# A nanobody against a bacterial CoA-binding domain protein

The binder covers a patch of loops and helices on a bacterial CoA-binding domain-containing protein, where aromatic and small nonpolar side chains lie among charged ones.

Target: MIPHNIQEKEIALVGVSEREEKYGYKIFRDLIKHNFNVKGINPRDGVILGRKIYKTLRGLESVPDLVITVVPHQVTERVVDDCKKMGVREIWMQPGSESEAAIKNAEDFGIRVTHNACFMVHYGIW

Starting nanobody (VHH): QVQLVESGGGLVQAGGSLRLSCAASGSISNIFLMGWYRQAPGKQRELVAAIINETTTMYADSVKGRFTLSRDNAKNTVYLQMNSLKPEDTAVYYCNVMADYDYWGQGTQVTVSS

Modelled complex:
């Protein structure tokens, strides 16, 4: 069973996709299905699965409790900078989205980093 | 159409070992998860072990230190080495590949006797 406290956290998922075969789409779909409070981020905004997609993290109405990245590591490095500026306190870098630089920068900024783990597997969704 | 073929299940005494194999009948593109799930009678299916994005291996707490997931890139095959088997490991074990499509094997029975 998924812990209630993680389901109540505001999660920003960076790297959602409109294409159903993509990793970012499947994560977004299944977080919604399991009643997570998730907002999707993609520079090509719009609507995916009936949810508004935000162009940027800074476009959100509030500071998310957790940022999950499913983007190339170069993009994750920039996301870490945005997290520092916004006051985000926790980032989860999905396998393939992390780099030594991104991890080090987040840690230097005092942001809790999870890497080398899949959020969906960790919480038993997958 | 691609099919996953499991092998290596069977009956074994507690403390024993088994090695499960899973081979794809053809090519699968854009794999982001390969691994094993299991389901005991009357229980929900649970993750046993998975390799995510070729870089991260995750195990259920109940099998850590006893089970080892590995793959053979040349054969597109994933293996589950199960050591120090316990009666509570008794289940049907399913191979799973998550890619552009979600593939499941038909399952192989593992029975661990006292």
């Amino acid at each position: 069973m998924i812990p209630h406290n993680i389901q109540e956290k505001e999660i920003a998922l960076v790297g959602v996709s409109e294409r159903e075969e993509k990793y970012g789409y499947k994560i977004f779909r299944d977080l919604i299905k399991h009643n997570f409070n998730v907002k999707g981020i993609n520079p090509r905004d719009g609507v995916i699965l009936g949810r508004k997609i935000y162009k940027t993290l800074r476009g959100l109405e509030s500071v998310p409790d957790l940022v999950i990245t499913v983007v190339p590591h170069q993009v994750t490095e920039r996301v870490v900078d945005d997290c520092k500026k916004m006051g985000v306190r926790e980032i989860w870098m999905q396998p393939g989205s992390e780099s030594e630089a991104a991890i080090k920068n987040a840690e230097d900024f005092g942001i809790r980093v999870t890497h080398n783990a899949c959020f969906m597997v960790h919480y038993g969704i997958w | 159409q691609v099919q996953l073929v499991e092998s290596g299940g069977g009956l074994v005494q507690a403390g024993g070992s088994l090695r499960l194999s899973c081979a794809a009948s053809g090519s699968i593109s854009n794999i982001f998860l390969m691994g094993w799930y299991r389901q005991a009678p009357g229980k929900q299916r649970e993750l046993v072990a998975a390799i995510i994005n070729e870089t991260t291996t995750m195990y259920a707490d109940s099998v850590k230190g006893r089970f080892t997931l590995s793959r053979d890139n040349a054969k597109n095959t994933v293996y589950l080495q199960m050591n120090s088997l316990k009666p509570e490991d008794t289940a049907v074990y399913y191979c799973n590949v998550m890619a552009d499509y979600d593939y499941w094997g038909q399952g192989t029975q593992v029975t661990v006797s006292s």

Numbering runs sequentially along each chain, not by an antibody scheme. The target's helices supply Tyr23, Lys26, Val121 and His122, and its loops supply Glu21, Lys22, Pro95, Gly96, Asn116, Ala117, Cys118 and Trp126. Every structure and outcome here is computed, and none is measured.

All swaps are in the binder. Each variant is built on the running best, initially the starting nanobody.

## 1. L33I

Checked in silico, L33I looks like a large downgrade. Leu33, in CDR1, only grazes the target's Val121 and Trp126, yet with isoleucine the binder cannot be placed reliably. Such light contacts do not explain the result. Branching closer to the backbone may disturb the loop.

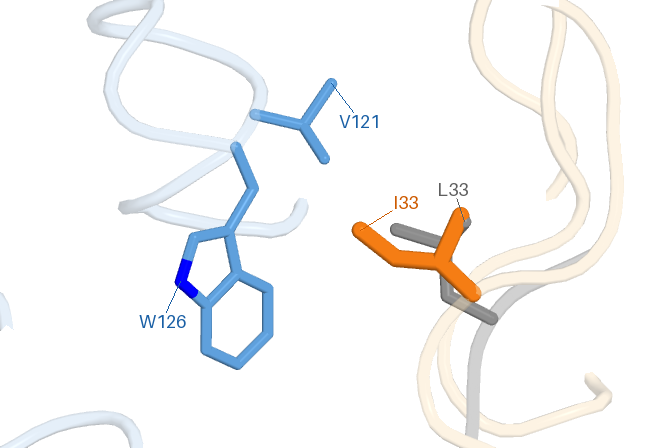
L33I laid onto the earlier pose near Val121 and Trp126, with the old side chain gray, the new one orange and target residues blue. The close-ups each come from a single predicted structure, whose polar contacts are dashed; the text follows the consensus of the predictions, so the two can differ.

## 2. T55N/T56L

Binding is evaluated for T55N/T56L, which is predicted to hurt it. In CDR2, Thr55 brushes the target's Pro95, Gly96 and Asn116, whereas Asn55 makes no lasting contact. Leu56 still rests against Pro95 and Asn116 and adds Ala117, but lacks threonine's hydrogen bond to Asn116. Either swap could be responsible.

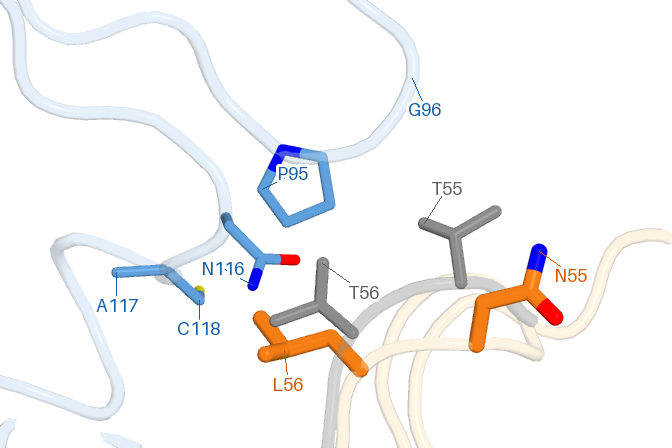
T55N/T56L beside the target's Pro95, Gly96, Asn116, Ala117 and Cys118.

## 3. A99H

Consider A99H: relative to the running best, predicted affinity drops sharply. Ala99, in CDR3, hydrogen-bonds to the target's Lys26 through its backbone. With histidine, no dependable pose emerges. A backbone bond needs no particular side chain, so the larger ring may instead upset the loop's shape.

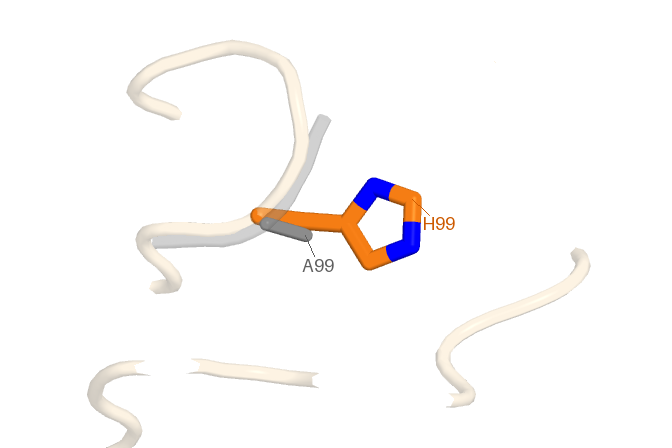
A99H laid onto the earlier pose, with no target residue close enough to draw.

## 4. T56V

The T56V variant is predicted to engage the target more strongly than the running best. Valine keeps threonine's branched shape but replaces its hydroxyl with a methyl. It stays against the target's Pro95 and Asn116 while giving up the hydrogen bond to Asn116. A snug nonpolar fit seems to be worth more here than that bond. T56V is carried forward.

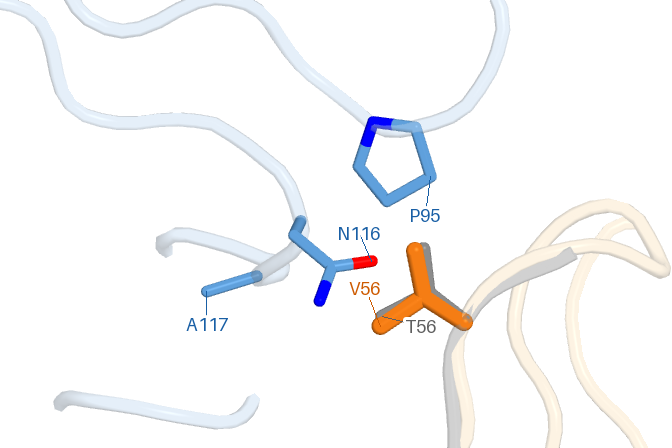
T56V next to the target's Pro95, Asn116 and Ala117.

## 5. F32D/N53Y

In silico, F32D/N53Y looks like a major step down. Before, Phe32 in CDR1 lies against the target's Tyr23, Lys26 and Trp126, and Asn53 in CDR2 touches Pro95 and hydrogen-bonds to its backbone.

Afterward the binder sits elsewhere. Asp32 meets the target's Thr56 and forms a salt bridge with Arg58, but lies near the like-charged Asp82. Tyr53 contacts Val75, Arg78, Val79 and Asp82, with hydrogen bonds to Arg78 and Asp82. Putting a charge where a nonpolar ring was may help dislodge the binder, though neither swap is isolated.

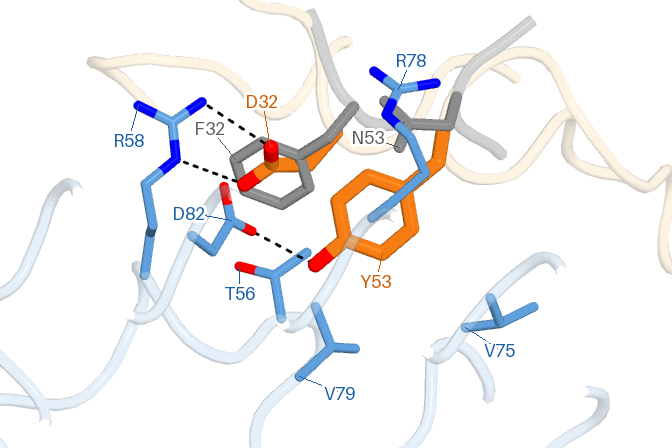
F32D/N53Y with the old binder laid onto the new pose, by the target's Thr56, Arg58, Val75, Arg78, Val79 and Asp82.

## 6. F32Y/M98D

F32Y/M98D hurts modelled binding badly, and the pose shifts. Tyr32 keeps the target's Tyr23 but leaves Lys26 and Trp126, hydrogen-bonding to Gln94 and the Pro95 backbone. In CDR3, Met98 lies on Trp126, whereas Asp98 turns to Tyr23, hydrogen-bonding to it and, through its backbone, to Lys26.

The binder's Leu33, Ala99 and Tyr101 move onto Trp126, while its Tyr37, Asn53 and Ala99 lose their hydrogen bonds to the target. The new polar contacts apparently do not make up for the original arrangement.

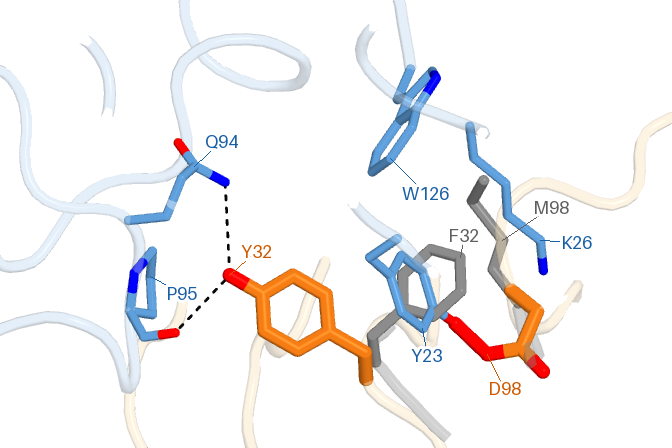
F32Y/M98D among the target's Tyr23, Lys26, Gln94, Pro95 and Trp126.

## 7. F32I/T55R

With F32I/T55R, predicted affinity rises above that of the running best. Ile32 keeps phenylalanine's contacts with the target's Tyr23, Lys26 and Trp126, so an aromatic ring seems unnecessary. Where Thr55 only skims Pro95 and Gly96, Arg55 lies along Gly96 and reaches a salt bridge with the target's Glu98.

The binder's Met98 gains contact with Lys26, while hydrogen bonds from its Tyr37 to the Trp126 backbone and from its Asp100 backbone to Lys26 disappear. The salt bridge may contribute, but the credit belongs to the pair, and both swaps are kept.

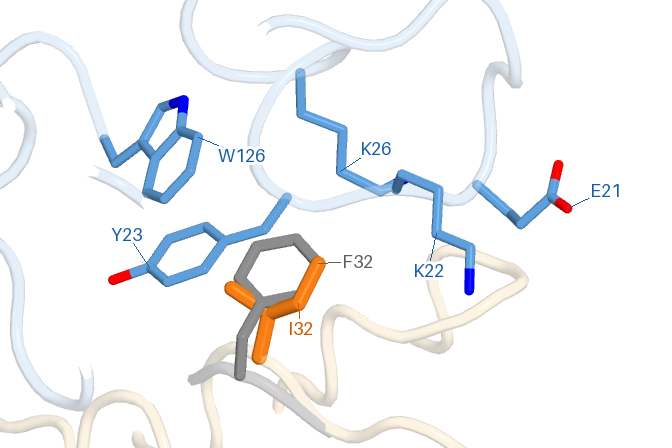
F32I beside the target's Glu21, Lys22, Tyr23, Lys26 and Trp126.

## 8. M58W/M98Y

The M58W/M98Y variant is expected to engage the target far less strongly than the running best. Met58, in CDR2, nestles against the target's Ala117, Cys118, Val121 and His122, and Met98 spans Lys26 and Trp126. With both replaced, the binder finds no trustworthy placement. Rigid rings may fit poorly where flexible methionine can adapt, at either position or both.

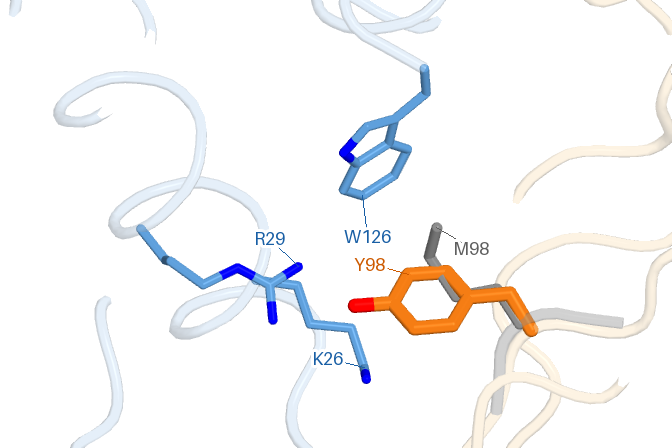
M98Y laid onto the earlier pose, near the target's Lys26, Arg29 and Trp126.

## 9. V56L

Checked computationally, V56L looks like a downgrade. Leucine keeps valine's contacts with the target's Pro95 and Asn116 and adds Ala117, as in variant 2. The binder's Asn53 gains Tyr23, and its Asp100 loses Glu21. Both side chains are nonpolar, so the difference probably lies in shape, with compact valine suiting this spot better.

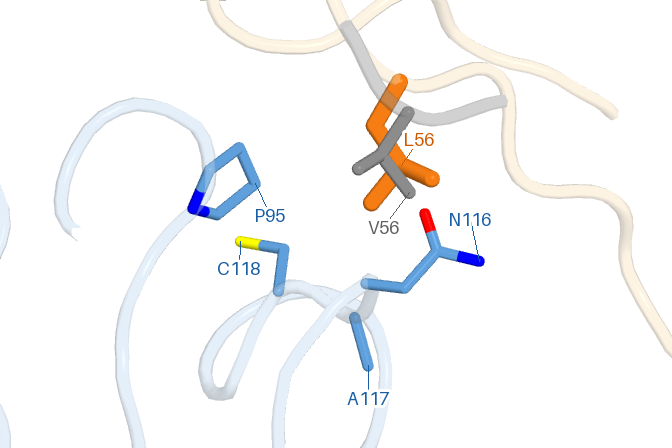
V56L against the target's Pro95, Asn116, Ala117 and Cys118.

## 10. L33Y/R55H

Evaluating L33Y/R55H predicts heavy damage to binding. Leu33 lightly touches the target's Val121 and Trp126, and Arg55 lies on Gly96 and pairs with Glu98. The variant has no reliable pose from which to read new contacts. Histidine is shorter than arginine and mostly uncharged, but variant 1 suggests that disturbing Leu33 could be enough.

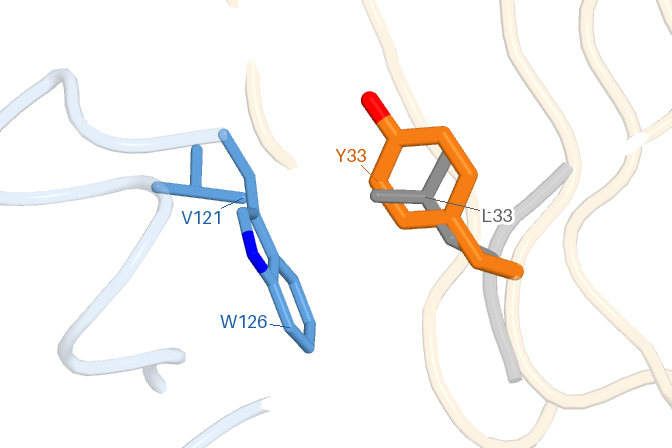
L33Y laid onto the earlier pose, near the target's Val121 and Trp126.

## 11. N53L/R55V

Consider N53L/R55V, for which computed affinity falls far below the running best. Leu53 touches the target's Tyr23 but gives up both asparagine's contact with Pro95 and its hydrogen bond to that backbone. Val55 only skirts Pro95 and Gly96, with no salt bridge to Glu98. Loosening CDR2's hold on this target loop at both positions may account for the drop.

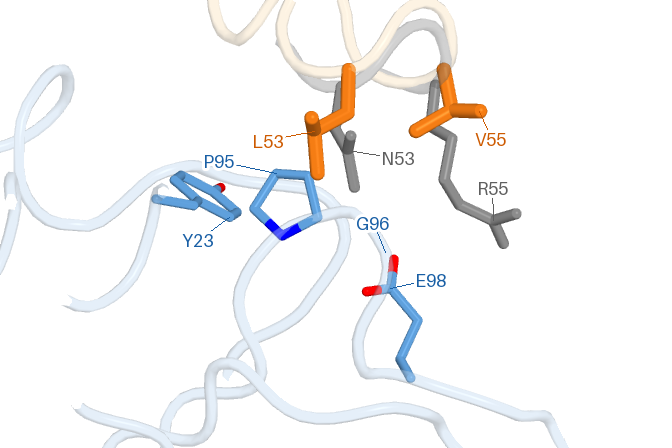
N53L/R55V near the target's Tyr23, Pro95, Gly96 and Glu98.

## 12. R55H/M58N

The R55H/M58N variant engages the target much less strongly in the prediction. His55 contacts the target's Pro95 and Gly96, with a hydrogen bond to Glu98 replacing the salt bridge. Asn58 retains Val121 but loses methionine's reach to Ala117, Cys118 and His122.

Elsewhere in the binder, Tyr37 regains its bond to the Trp126 backbone, Asn53 meets Tyr23, and Asp100 leaves Glu21. The thinner cover at position 58 is a plausible cause, though not an isolated one.

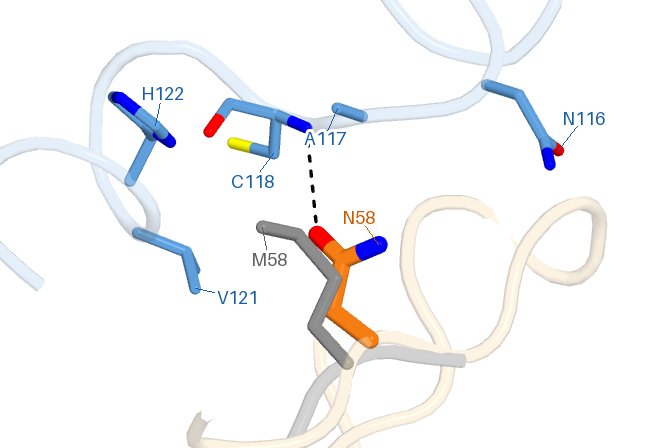
M58N facing the target's Asn116, Ala117, Cys118, Val121 and His122.

## 13. I52T/D100I

In silico, I52T/D100I looks like a severe downgrade. Ile52, in CDR2, sits against the target's Pro95, Cys118 and Val121, and Asp100, in CDR3, touches Glu21. The variant yields no convincing pose. Threonine brings less bulk and a hydroxyl to a nonpolar patch, which may be costly, but the share due to D100I is unknown.

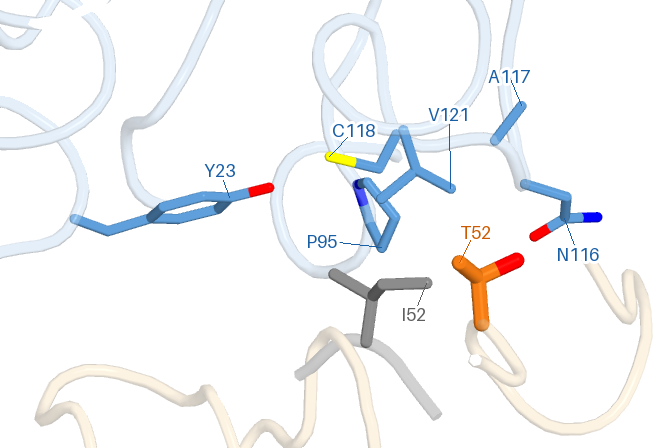
I52T amid the target's Tyr23, Pro95, Cys118 and Val121.

## 14. I52V/M58E

I52V/M58E is predicted to hurt binding greatly. The shorter Val52 keeps the target's Pro95 and Cys118 but loses Val121. Glu58 touches Val121 and hydrogen-bonds to the Cys118 backbone, giving up methionine's contacts with Ala117 and His122. The binder's Asn53 gains Tyr23. A charge on this largely nonpolar surface may cost more than its hydrogen bond returns, and the smaller residue 52 could add to the loss.

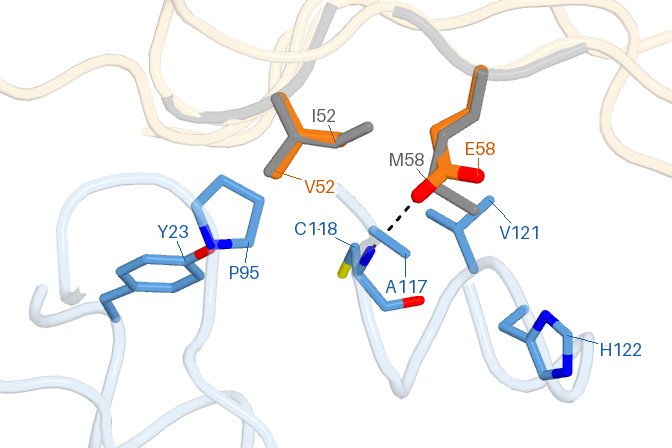
I52V/M58E beside the target's Pro95, Ala117, Cys118, Val121 and His122.

## 15. I52T/A99F

With I52T/A99F, expected affinity is lowered steeply. The binder has no credible pose to replace the one in which Ile52 meets the target's Pro95, Cys118 and Val121 and the Ala99 backbone bonds to Lys26. This echoes variant 13, with threonine at 52, and variant 3, with a ring at 99, so either swap might suffice.

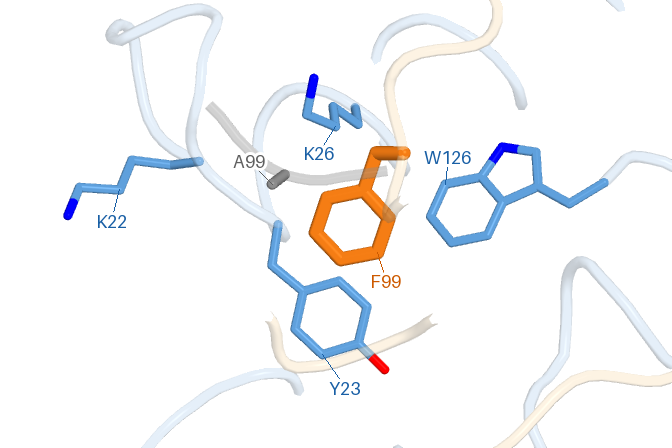
A99F laid onto the earlier pose, near the target's Lys22, Tyr23, Lys26 and Trp126.

## 16. N53V/R55K

The N53V/R55K variant is predicted to engage the target more strongly than the running best. Val53 gives up asparagine's hydrogen bond but touches both Tyr23 and Pro95 of the target, whereas Leu53 in variant 11 reached only Tyr23. Lys55 stays positive but merely brushes Gly96, without the salt bridge to Glu98, so that bridge appears dispensable.

The binder's framework Leu47 gains Trp126, and its Ile52 loses Val121. Valine's nonpolar fit may explain the gain, although the swaps are not separated. Both are carried forward.

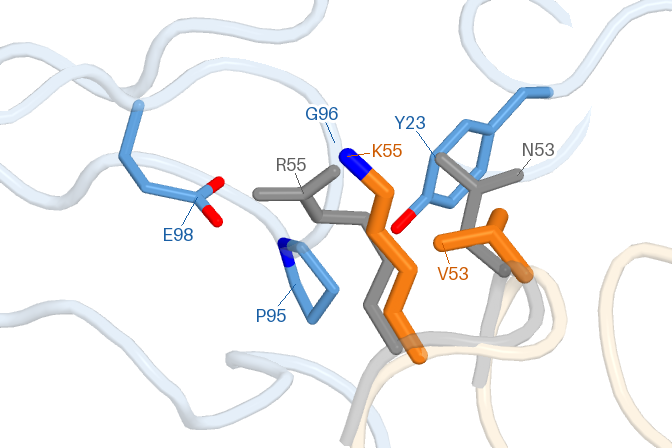
N53V/R55K near the target's Tyr23, Pro95, Gly96 and Glu98.

## The resulting design

Variant 16 is the overall best. It differs from the start by F32I/N53V/T55K/T56V, with a confidently modelled interface and far better predicted binding.

Final sequence: QVQLVESGGGLVQAGGSLRLSCAASGSISNIILMGWYRQAPGKQRELVAAIIVEKVTMYADSVKGRFTLSRDNAKNTVYLQMNSLKPEDTAVYYCNVMADYDYWGQGTQVTVSS

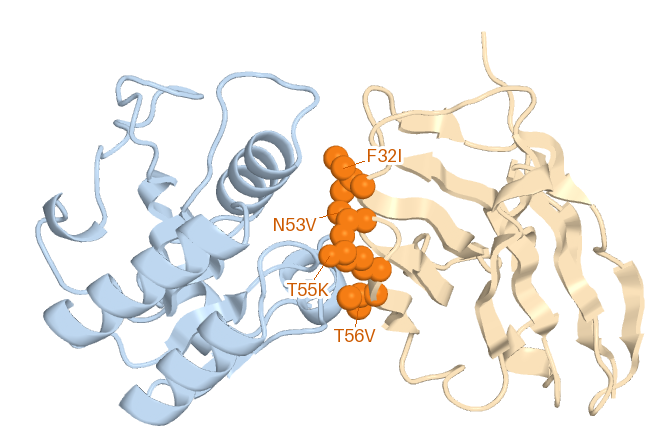
The final complex, with the target pale blue, the binder pale orange and side chains that differ from the start as orange spheres.

## What this target wants

The predictions favor close nonpolar contact around the target's Trp126, Pro95 and Val121. The binder's Ile32, Leu33, Met98 and framework Tyr37 and Leu47 gather on Trp126, with Ile32 also meeting Tyr23 and Lys26. Around Pro95, compact branched side chains are favored: Ile52, Val53 and Val56. The clearest evidence is at 56, where valine outperforms both threonine and leucine in single swaps.

Flexible methionine appears to suit 58, across the target's Ala117, Cys118, Val121 and His122, and also 98. Position 99 seems best kept small, with its backbone bonded to Lys26. Arginine or lysine at 55 features in improved designs, though always alongside another swap.

The predictions argue against replacing Leu33, enlarging Ala99 or lengthening Val56. More tentatively, since the evidence comes from paired swaps, they disfavor acidic residues at 32, 58 and 98, rings at 53, 58 and 98, and smaller or polar residues at 52. Added hydrogen bonds do not appear to repay lost nonpolar fit on this surface.